# Side-chain choices in a minibinder for a RimJ/RimL N-acetyltransferase

How can a small helical protein hold a surface where acidic, basic and oily side chains lie close together? That is the problem at this site on an actinomycete protein N-acetyltransferase of the RimJ/RimL family, which spans a helix, strands and loops.

Target sequence: MSSEAVLRVVEPLRTERLVLRTLTPDDLDDVFAYAGRDDVIRYLPWPKRNRDEVAEHLARRLNTTLAADGDVIVLGIELPPSADDPSGRPRIIGDMTLVLSSVEHRQATIGWVLNPAYESKGYATEAASRVLTLAFDDLGSHRVVAELDPRNTASAALCARLGMRLEAHFVHSEIFKGEWGDLAVYAILDVEWNARNALDG

Starting binder, 81 residues: MLSYEEALKLALEGSEEARKALVEYPKKVFEKDLKKLKKKVSSRRKKREYRKALIKIYLAEIFEGPEEAKKLLKKYVKKLS

Backbone model:
């Protein structure tokens, strides 16, 4: 792999049950359903949003390219019509974030949020697994990191299900939303991901 | 040159060109200040802090907007000084 990585995600990514795709302004109602909730944003690095703020946020989420340090893509987690959603229509149930942390060192960072109405069905693990595959196979990452507040036990459990190793726990490393917060760092290497998939497959 | 507010208005009205411009906005607007921040980092520890700051600044711009990103940029310039 060259010293410069470029990835464009122009087509939707598919899993067994999900479609990962860019968000558009038409997704406003579905995104607001979770982004406007106190319990959802408690451990996220941004405040609860009113409807207009979500619309502005969606306007900023068009990027499909990772080429330089700090580049970010955000992919909506679309659940096609299913028994888990009585509406009978496709629905955005959360989103995935993939950050190109360092081109030189082949580092990426992953983040996620899920609508609580769709928790405990394996959707977040399924979506995050697909994004790890994107990072390792297509972006050429060596190491993928997730950073979280360890009080977010659901996210910590997700990291464990993905095979990510707890590498660090920093006590009171920052003030977060008015309180001293800790930072937990989880990580996984390409060889660990590949070994895991070879055993499962 | 399209201002951030002009690009946001057009993007909310459905302009794909304006949405693409918003993706490039932090790179174009913050470039000078990010170069200043990068010049203050000479040690391995400070380089690591710079990479963390860069991620936080870009995520803040995407999820909160350019004013919050500017606040974080000022914070990290001061911290690394």
């Amino acid at each position: 792999m060259s010293s410069e990585a470029v990835l464009r995600v122009v087509e939707p990514l598919r899993t067994e049950r999900l479609v990962l795709r860019t968000l558009t302004p038409d997704d406003l109602d579905d995104v607001f359903a979770y982004a406007g909730r106190d319990d959802v944003i408690r451990y996220l690095p941004w405040p609860k949003r009113n409807r207009d703020e979500v619309a502005e946020h969606l306007a900023r989420r068009l990027n499909t390219t990772l080429a330089a340090d700090g580049d970010v893509i955000v992919l909506g987690i679309e659940l096609p019509p299913s028994a888990d959603d009585p509406s009978g229509r496709p629905r955005i149930i959360g989103d995935m974030t993939l950050v190109l942390s360092s081109v030189e060192h082949r580092q990426a960072t992953i983040g996620w949020v899920l609508n609580p109405a769709y928790e405990s069905k394996g959707y977040a693990t399924e979506a995050a697994s697909r994004v790890l595959t994107l990072a390792f196979d297509d972006l050429g990452s060596h190491r993928v990191v997730a950073e979280l507040d360890p009080r977010n036990t659901a996210s910590a459990a997700l990291c464990a299900r993905l095979g990510m190793r707890l590498e660090a726990h920093f006590v009171h490393s920052e003030i977060f939303k008015g309180e001293w917060g800790d930072l937990a760092v989880y990580a996984i290497l390409d060889v660990e991901w590949n070994a895991r998939n070879a055993l499962d497959g | 040159m399209l201002s951030y507010e002009e690009a946001l208005k057009l993007a909310l009205e459905g302009s794909e060109e304006a949405r693409k411009a918003l993706v490039e906005y932090p790179k174009k607007v913050f470039e000078k200040d990010l170069k200043k921040l990068k010049k203050k980092v000479s040690s391995r520890r400070k380089k690591r802090e710079y990479r963390k700051a860069l991620i936080k600044i870009y995520l803040a711009e995407i999820f909160e907007g350019p004013e919050e990103a500017k606040k974080l940029l000022k914070k990290y310039v001061k911290k690394l000084s």

All structures and binding effects here are computed, not measured. Each round mutates the baseline, the best binder so far.

## E to T at position 64, G to R at position 65

Binder E64 rests on target W46 and P47, while binder G65 grazes target R60. Is the predicted effect of mutating both positive, negative or null?

Negative. No reliable complex emerges, and neither mutation can be blamed individually.

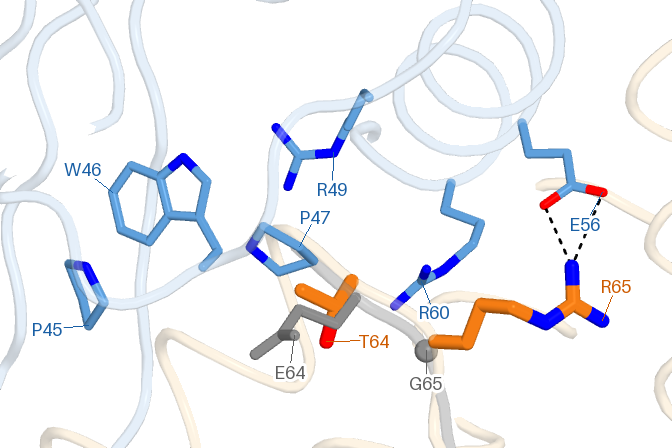
E to T at position 64 and G to R at position 65 near target W46, P47 and R60, with old side chains gray, new ones orange and target residues blue. Each close-up shows one of several predicted models, with close polar atoms joined by dashes; the text counts only contacts that most of the models share.

## K to Y at position 27

Binder K27, in helix 2, forms a salt bridge with target D71. Would a Y variant be expected to bind less well?

Yes, less well. Its placement becomes uncertain, plausibly because neutral tyrosine cannot replace the charge pair.

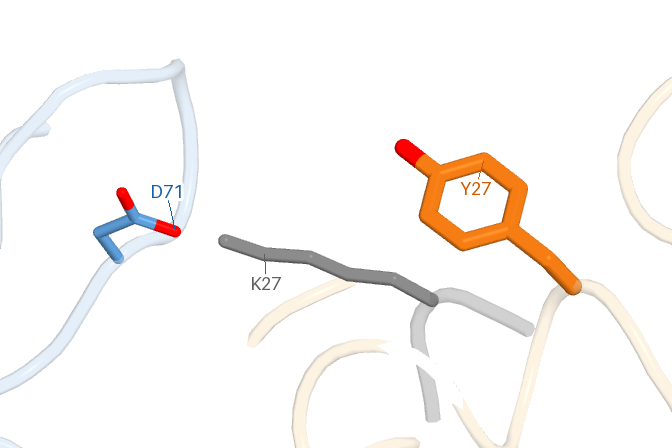
K to Y at position 27, overlaid on the baseline pose, with target D71.

## F to Y at position 63

Binder F63, in helix 3, lies against target W46, H57 and R61, with a backbone hydrogen bond to R49. Does Y gain or lose predicted affinity?

Neither. The ring keeps target W46 and H57 and adds a hydrogen bond to T97, but the R61 and R49 contacts disappear, perhaps canceling the benefit. F stays.

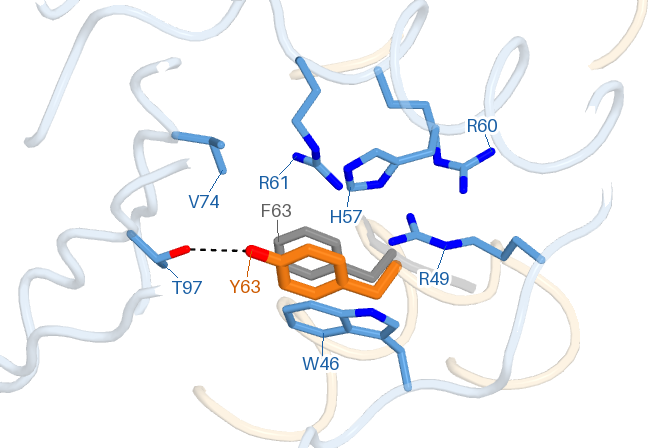
F to Y at position 63 among target W46, H57, R61 and T97.

## E to R at position 16

Binder E16, in helix 2, only brushes target L62. Does R weaken or strengthen the modelled grip?

It weakens it, leaving no dependable pose. So light a contact does not explain the loss.

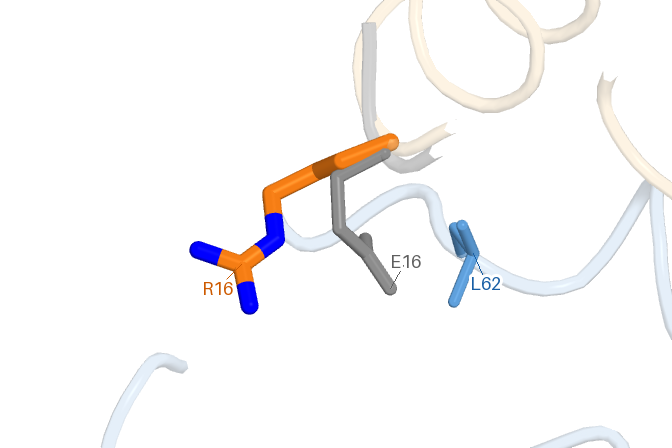
E to R at position 16 beside target L62.

## L to Q at position 54, F to I at position 63

Binder L54 leans on target D69 and G70, and binder F63 on target W46, H57 and R61. Is this pair's computed effect positive, negative or null?

Negative, with no convincing binding arrangement. Making one side chain polar or removing the other's ring could each spoil the packing.

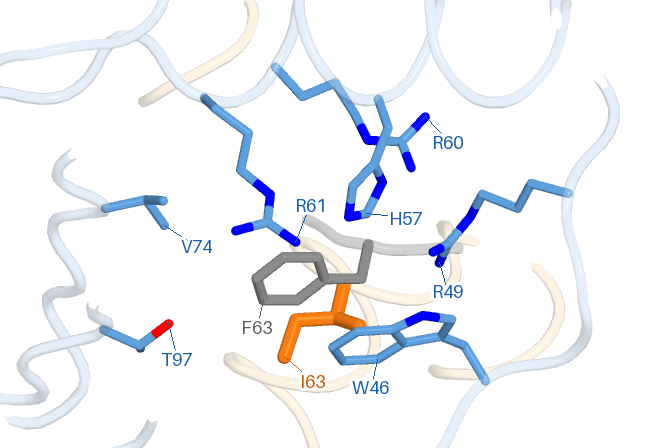
F to I at position 63 among target W46, H57 and R61.

## Y to Q at position 4

Binder Y4, in helix 1, both hydrogen-bonds to target R60 and lies against it. Would Q be predicted to bind less well?

Yes, and the pose becomes doubtful. Glutamine can hydrogen-bond, but lacks the flat ring that probably suits arginine.

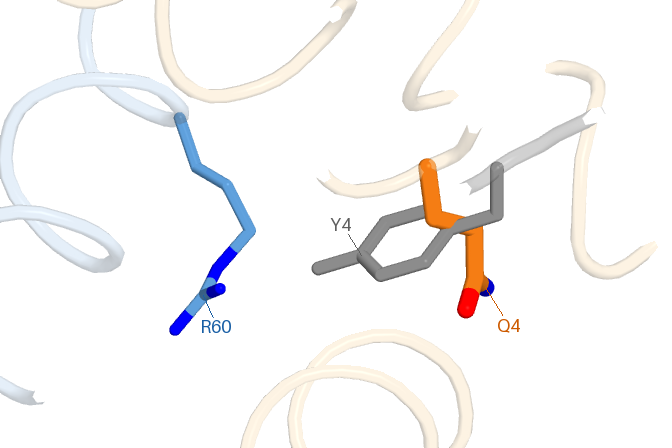
Y to Q at position 4, overlaid on the baseline pose, with target R60.

## E to D at position 64

Binder E64 ends helix 3 against target W46 and P47. Does D gain or lose predicted affinity?

It loses affinity, and no clear pose forms. Aspartate keeps the charge while offering less carbon chain to those rings, a likely handicap.

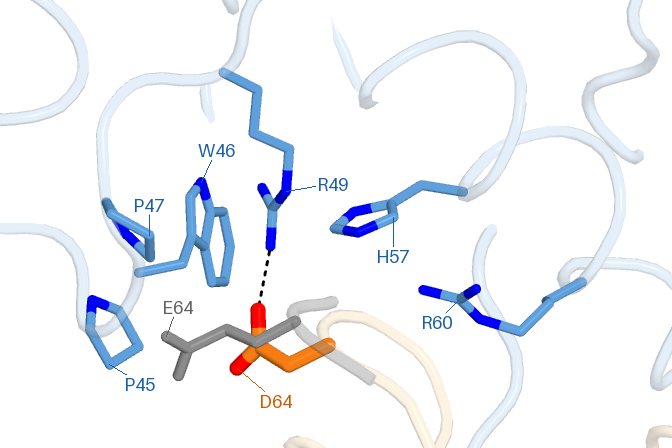
E to D at position 64 near target W46 and P47.

## E to Q at position 64

Here binder E64, on the same target W46 and P47, becomes an amide. Does the modelled grip weaken or strengthen?

It strengthens greatly, and this becomes the baseline. Q64 touches the same target residues, and binder F63 even loses its backbone bond to target R49, so contacts do not explain the gain. Glutamine may keep glutamate's reach without the cost of shielding a charge from water.

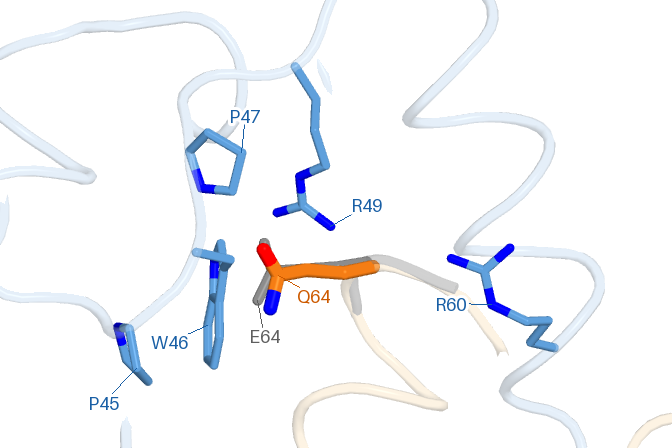
E to Q at position 64 near target P45, W46 and P47.

## L to K at position 12

Binder L12, in helix 1, covers target A55, E56 and A59. Is the predicted effect of K positive, negative or null?

Null, so the baseline stands. K12 forms a salt bridge with target E56, and binder R19 bonds to target R61's backbone, but lost packing on the alanines may offset this.

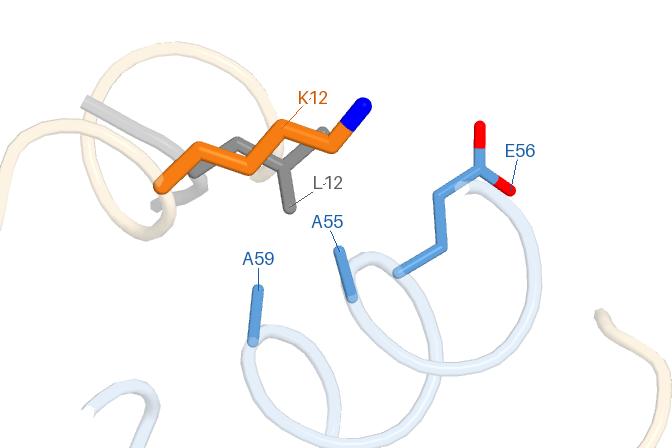
L to K at position 12 beside target A55, E56 and A59.

## G to Q at position 65

Binder G65 sits in a loop, just reaching target R60. Would Q be expected to bind less well?

Yes, far less well, with no trustworthy pose. The loop may need glycine's smallness or backbone freedom, which would also fit the earlier loss involving R here.

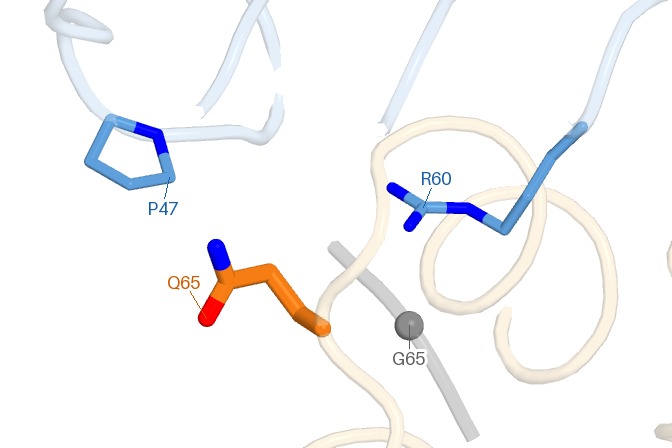
G to Q at position 65, overlaid on the baseline pose, with target P47 and R60.

## L to A at position 8

Binder L8 presses against target E56. Does A gain or lose computed affinity?

It loses a great deal. A8 only skims target A59. New contacts appear elsewhere, but binder E61 and I62 lose their backbone bonds to target R60, suggesting that leucine's bulk helps seat the whole binder.

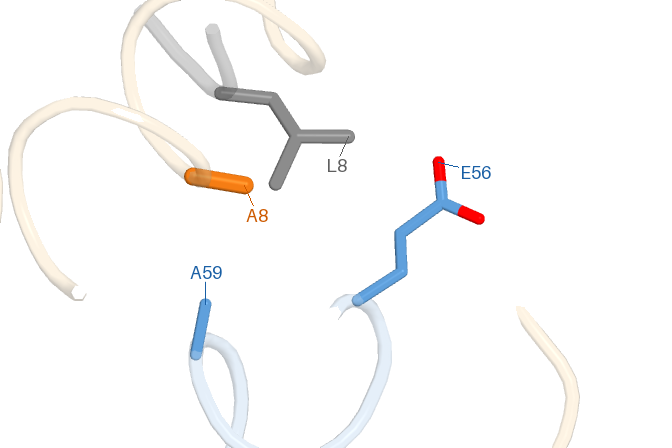
L to A at position 8 near target E56 and A59.

## L to K at position 12, Y to F at position 58

Binder L12 covers target A55, E56 and A59, while binder Y58 rests on target G70. Does this pair weaken or strengthen the predicted grip?

Neither, and it is not kept. K12 forms salt bridges with target D52 and E56, and F58 still meets target G70. Since K12 alone is also neutral, the hydroxyl of Y58 seems dispensable.

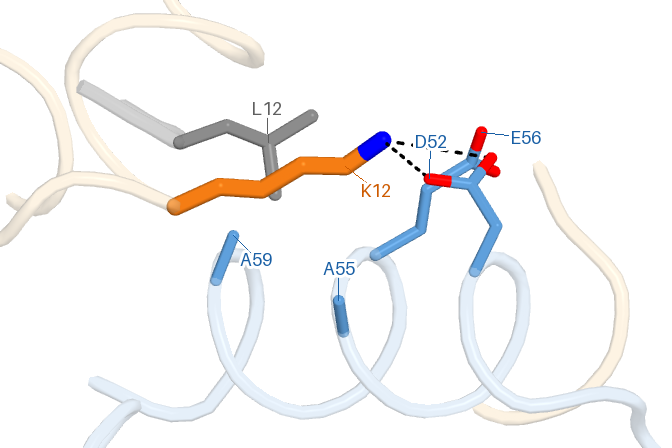
L to K at position 12 near target D52 and E56.

## R to Y at position 51

Binder R51, in helix 3, lightly touches target S101, S102 and H105. Is the modelled effect of Y positive, negative or null?

Strongly negative, and the binder cannot be placed reliably. These faint contacts explain little, though a rigid ring may fit this polar patch poorly.

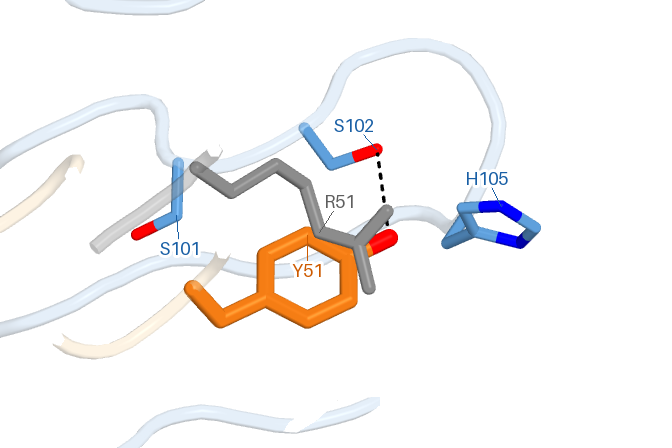
R to Y at position 51 near target S101, S102 and H105.

## F to Y at position 63, alongside Q64

In the present baseline, binder F63 contacts target W46, H57 and R61. Would Y now be predicted to bind less well?

No, about as well, and F stays. Y63 lies against target W46, R49 and H57 and hydrogen-bonds to D95 and T97. Those bonds may merely repay the cost of taking a hydroxyl out of water.

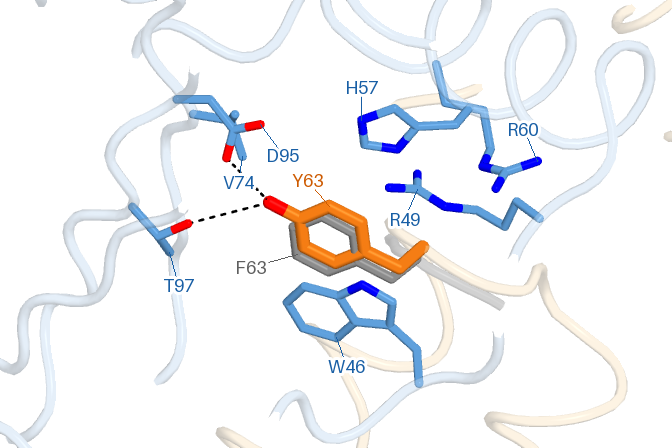
F to Y at position 63 among target W46, H57, D95 and T97.

## L to Y at position 22, Q to E at position 64

Binder L22 grazes target A59, and binder Q64 sits on target W46 and P47. Does this variant gain or lose predicted affinity?

It loses heavily and has no credible pose. Restoring E64 undoes a large gain and could suffice as an explanation, so the effect of Y22 remains unknown.

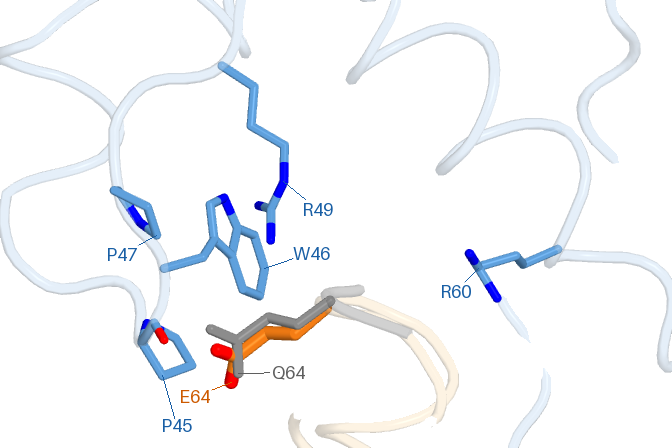
Q to E at position 64 near target W46 and P47.

## A to F at position 11, L to I at position 12

Binder A11 just meets target A59, while binder L12 covers target A55, E56 and A59. Do these mutations weaken or strengthen the computed grip?

They weaken it sharply, leaving the pose unresolved. A bulky ring or a branch near the backbone might crowd the target helix, but neither is tested alone.

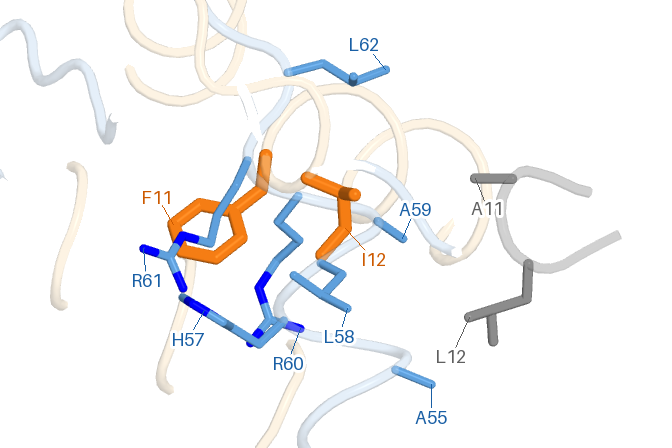
A to F at position 11 and L to I at position 12, overlaid on the baseline pose, with target A55, A59 and R60.

## L to K at position 12, E to Y at position 61

Binder L12 lies on target A55, E56 and A59, and binder E61 makes a backbone hydrogen bond with target R60. Is the pair's predicted effect positive, negative or null?

Positive, and both enter the baseline. Y61 keeps the bond and adds packing against target R60, while K12 makes only glancing contact. Because K12 alone is neutral, the new ring is the likelier cause, though the two may cooperate.

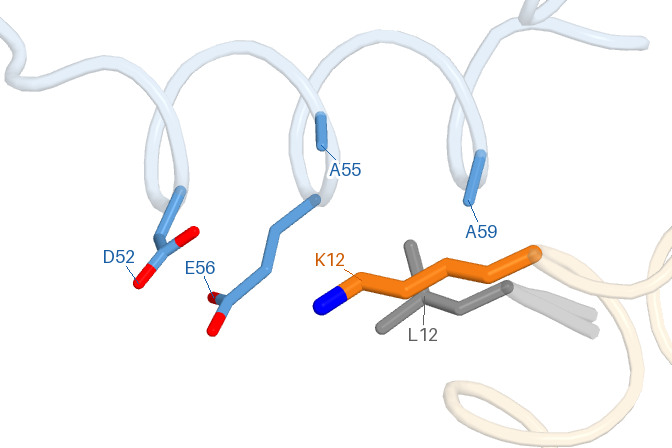
L to K at position 12 near target D52, A55, E56 and A59.

## R to K at position 19

Binder R19, in helix 2, touches target P25 and L62. Would K be expected to bind less well?

No, better, and it is kept. K19 retains only target L62, so the contacts offer no clear reason. Its slimmer tip may fit more easily.

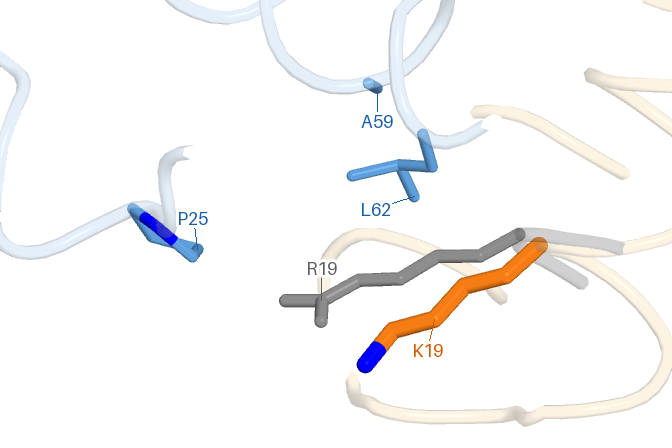
R to K at position 19 near target P25 and L62.

## What this target wants

The best design carries K12, K19, Y61 and Q64. It has a confidently modelled interface and is predicted to bind far better than the start.

Final binder: MLSYEEALKLAKEGSEEAKKALVEYPKKVFEKDLKKLKKKVSSRRKKREYRKALIKIYLAYIFQGPEEAKKLLKKYVKKLS

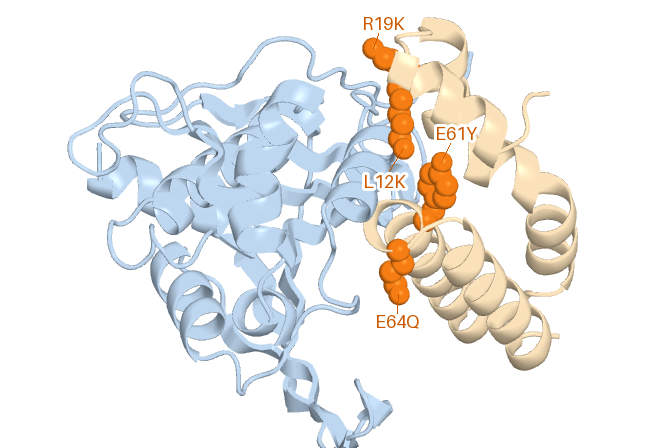
The final complex, with the target pale blue, the binder pale orange and side chains differing from the start as orange spheres.

The predictions favor a neutral amide at binder position 64, which in this complex rests on target W46 and hydrogen-bonds to the backbone of target P45. They also favor aromatic rings: binder Y4 and Y61 against target R60, and F or Y at binder position 63 against target W46 and H57.

Binder L8 supplies bulk against target E56, binder K27 pairs with target D71, and K suits binder position 19 beside target L62. Binder I55, L59 and I62, never varied, provide oily contact with target V72 and V99. Binder position 12 tolerates L or K.

The predictions argue against an acid at binder position 64, shrinking L8, removing the Y4 ring or the K27 charge, and casually replacing light contacts such as binder E16, R51 and G65. Extra hydrogen bonds or salt bridges alone do not guarantee better predicted binding.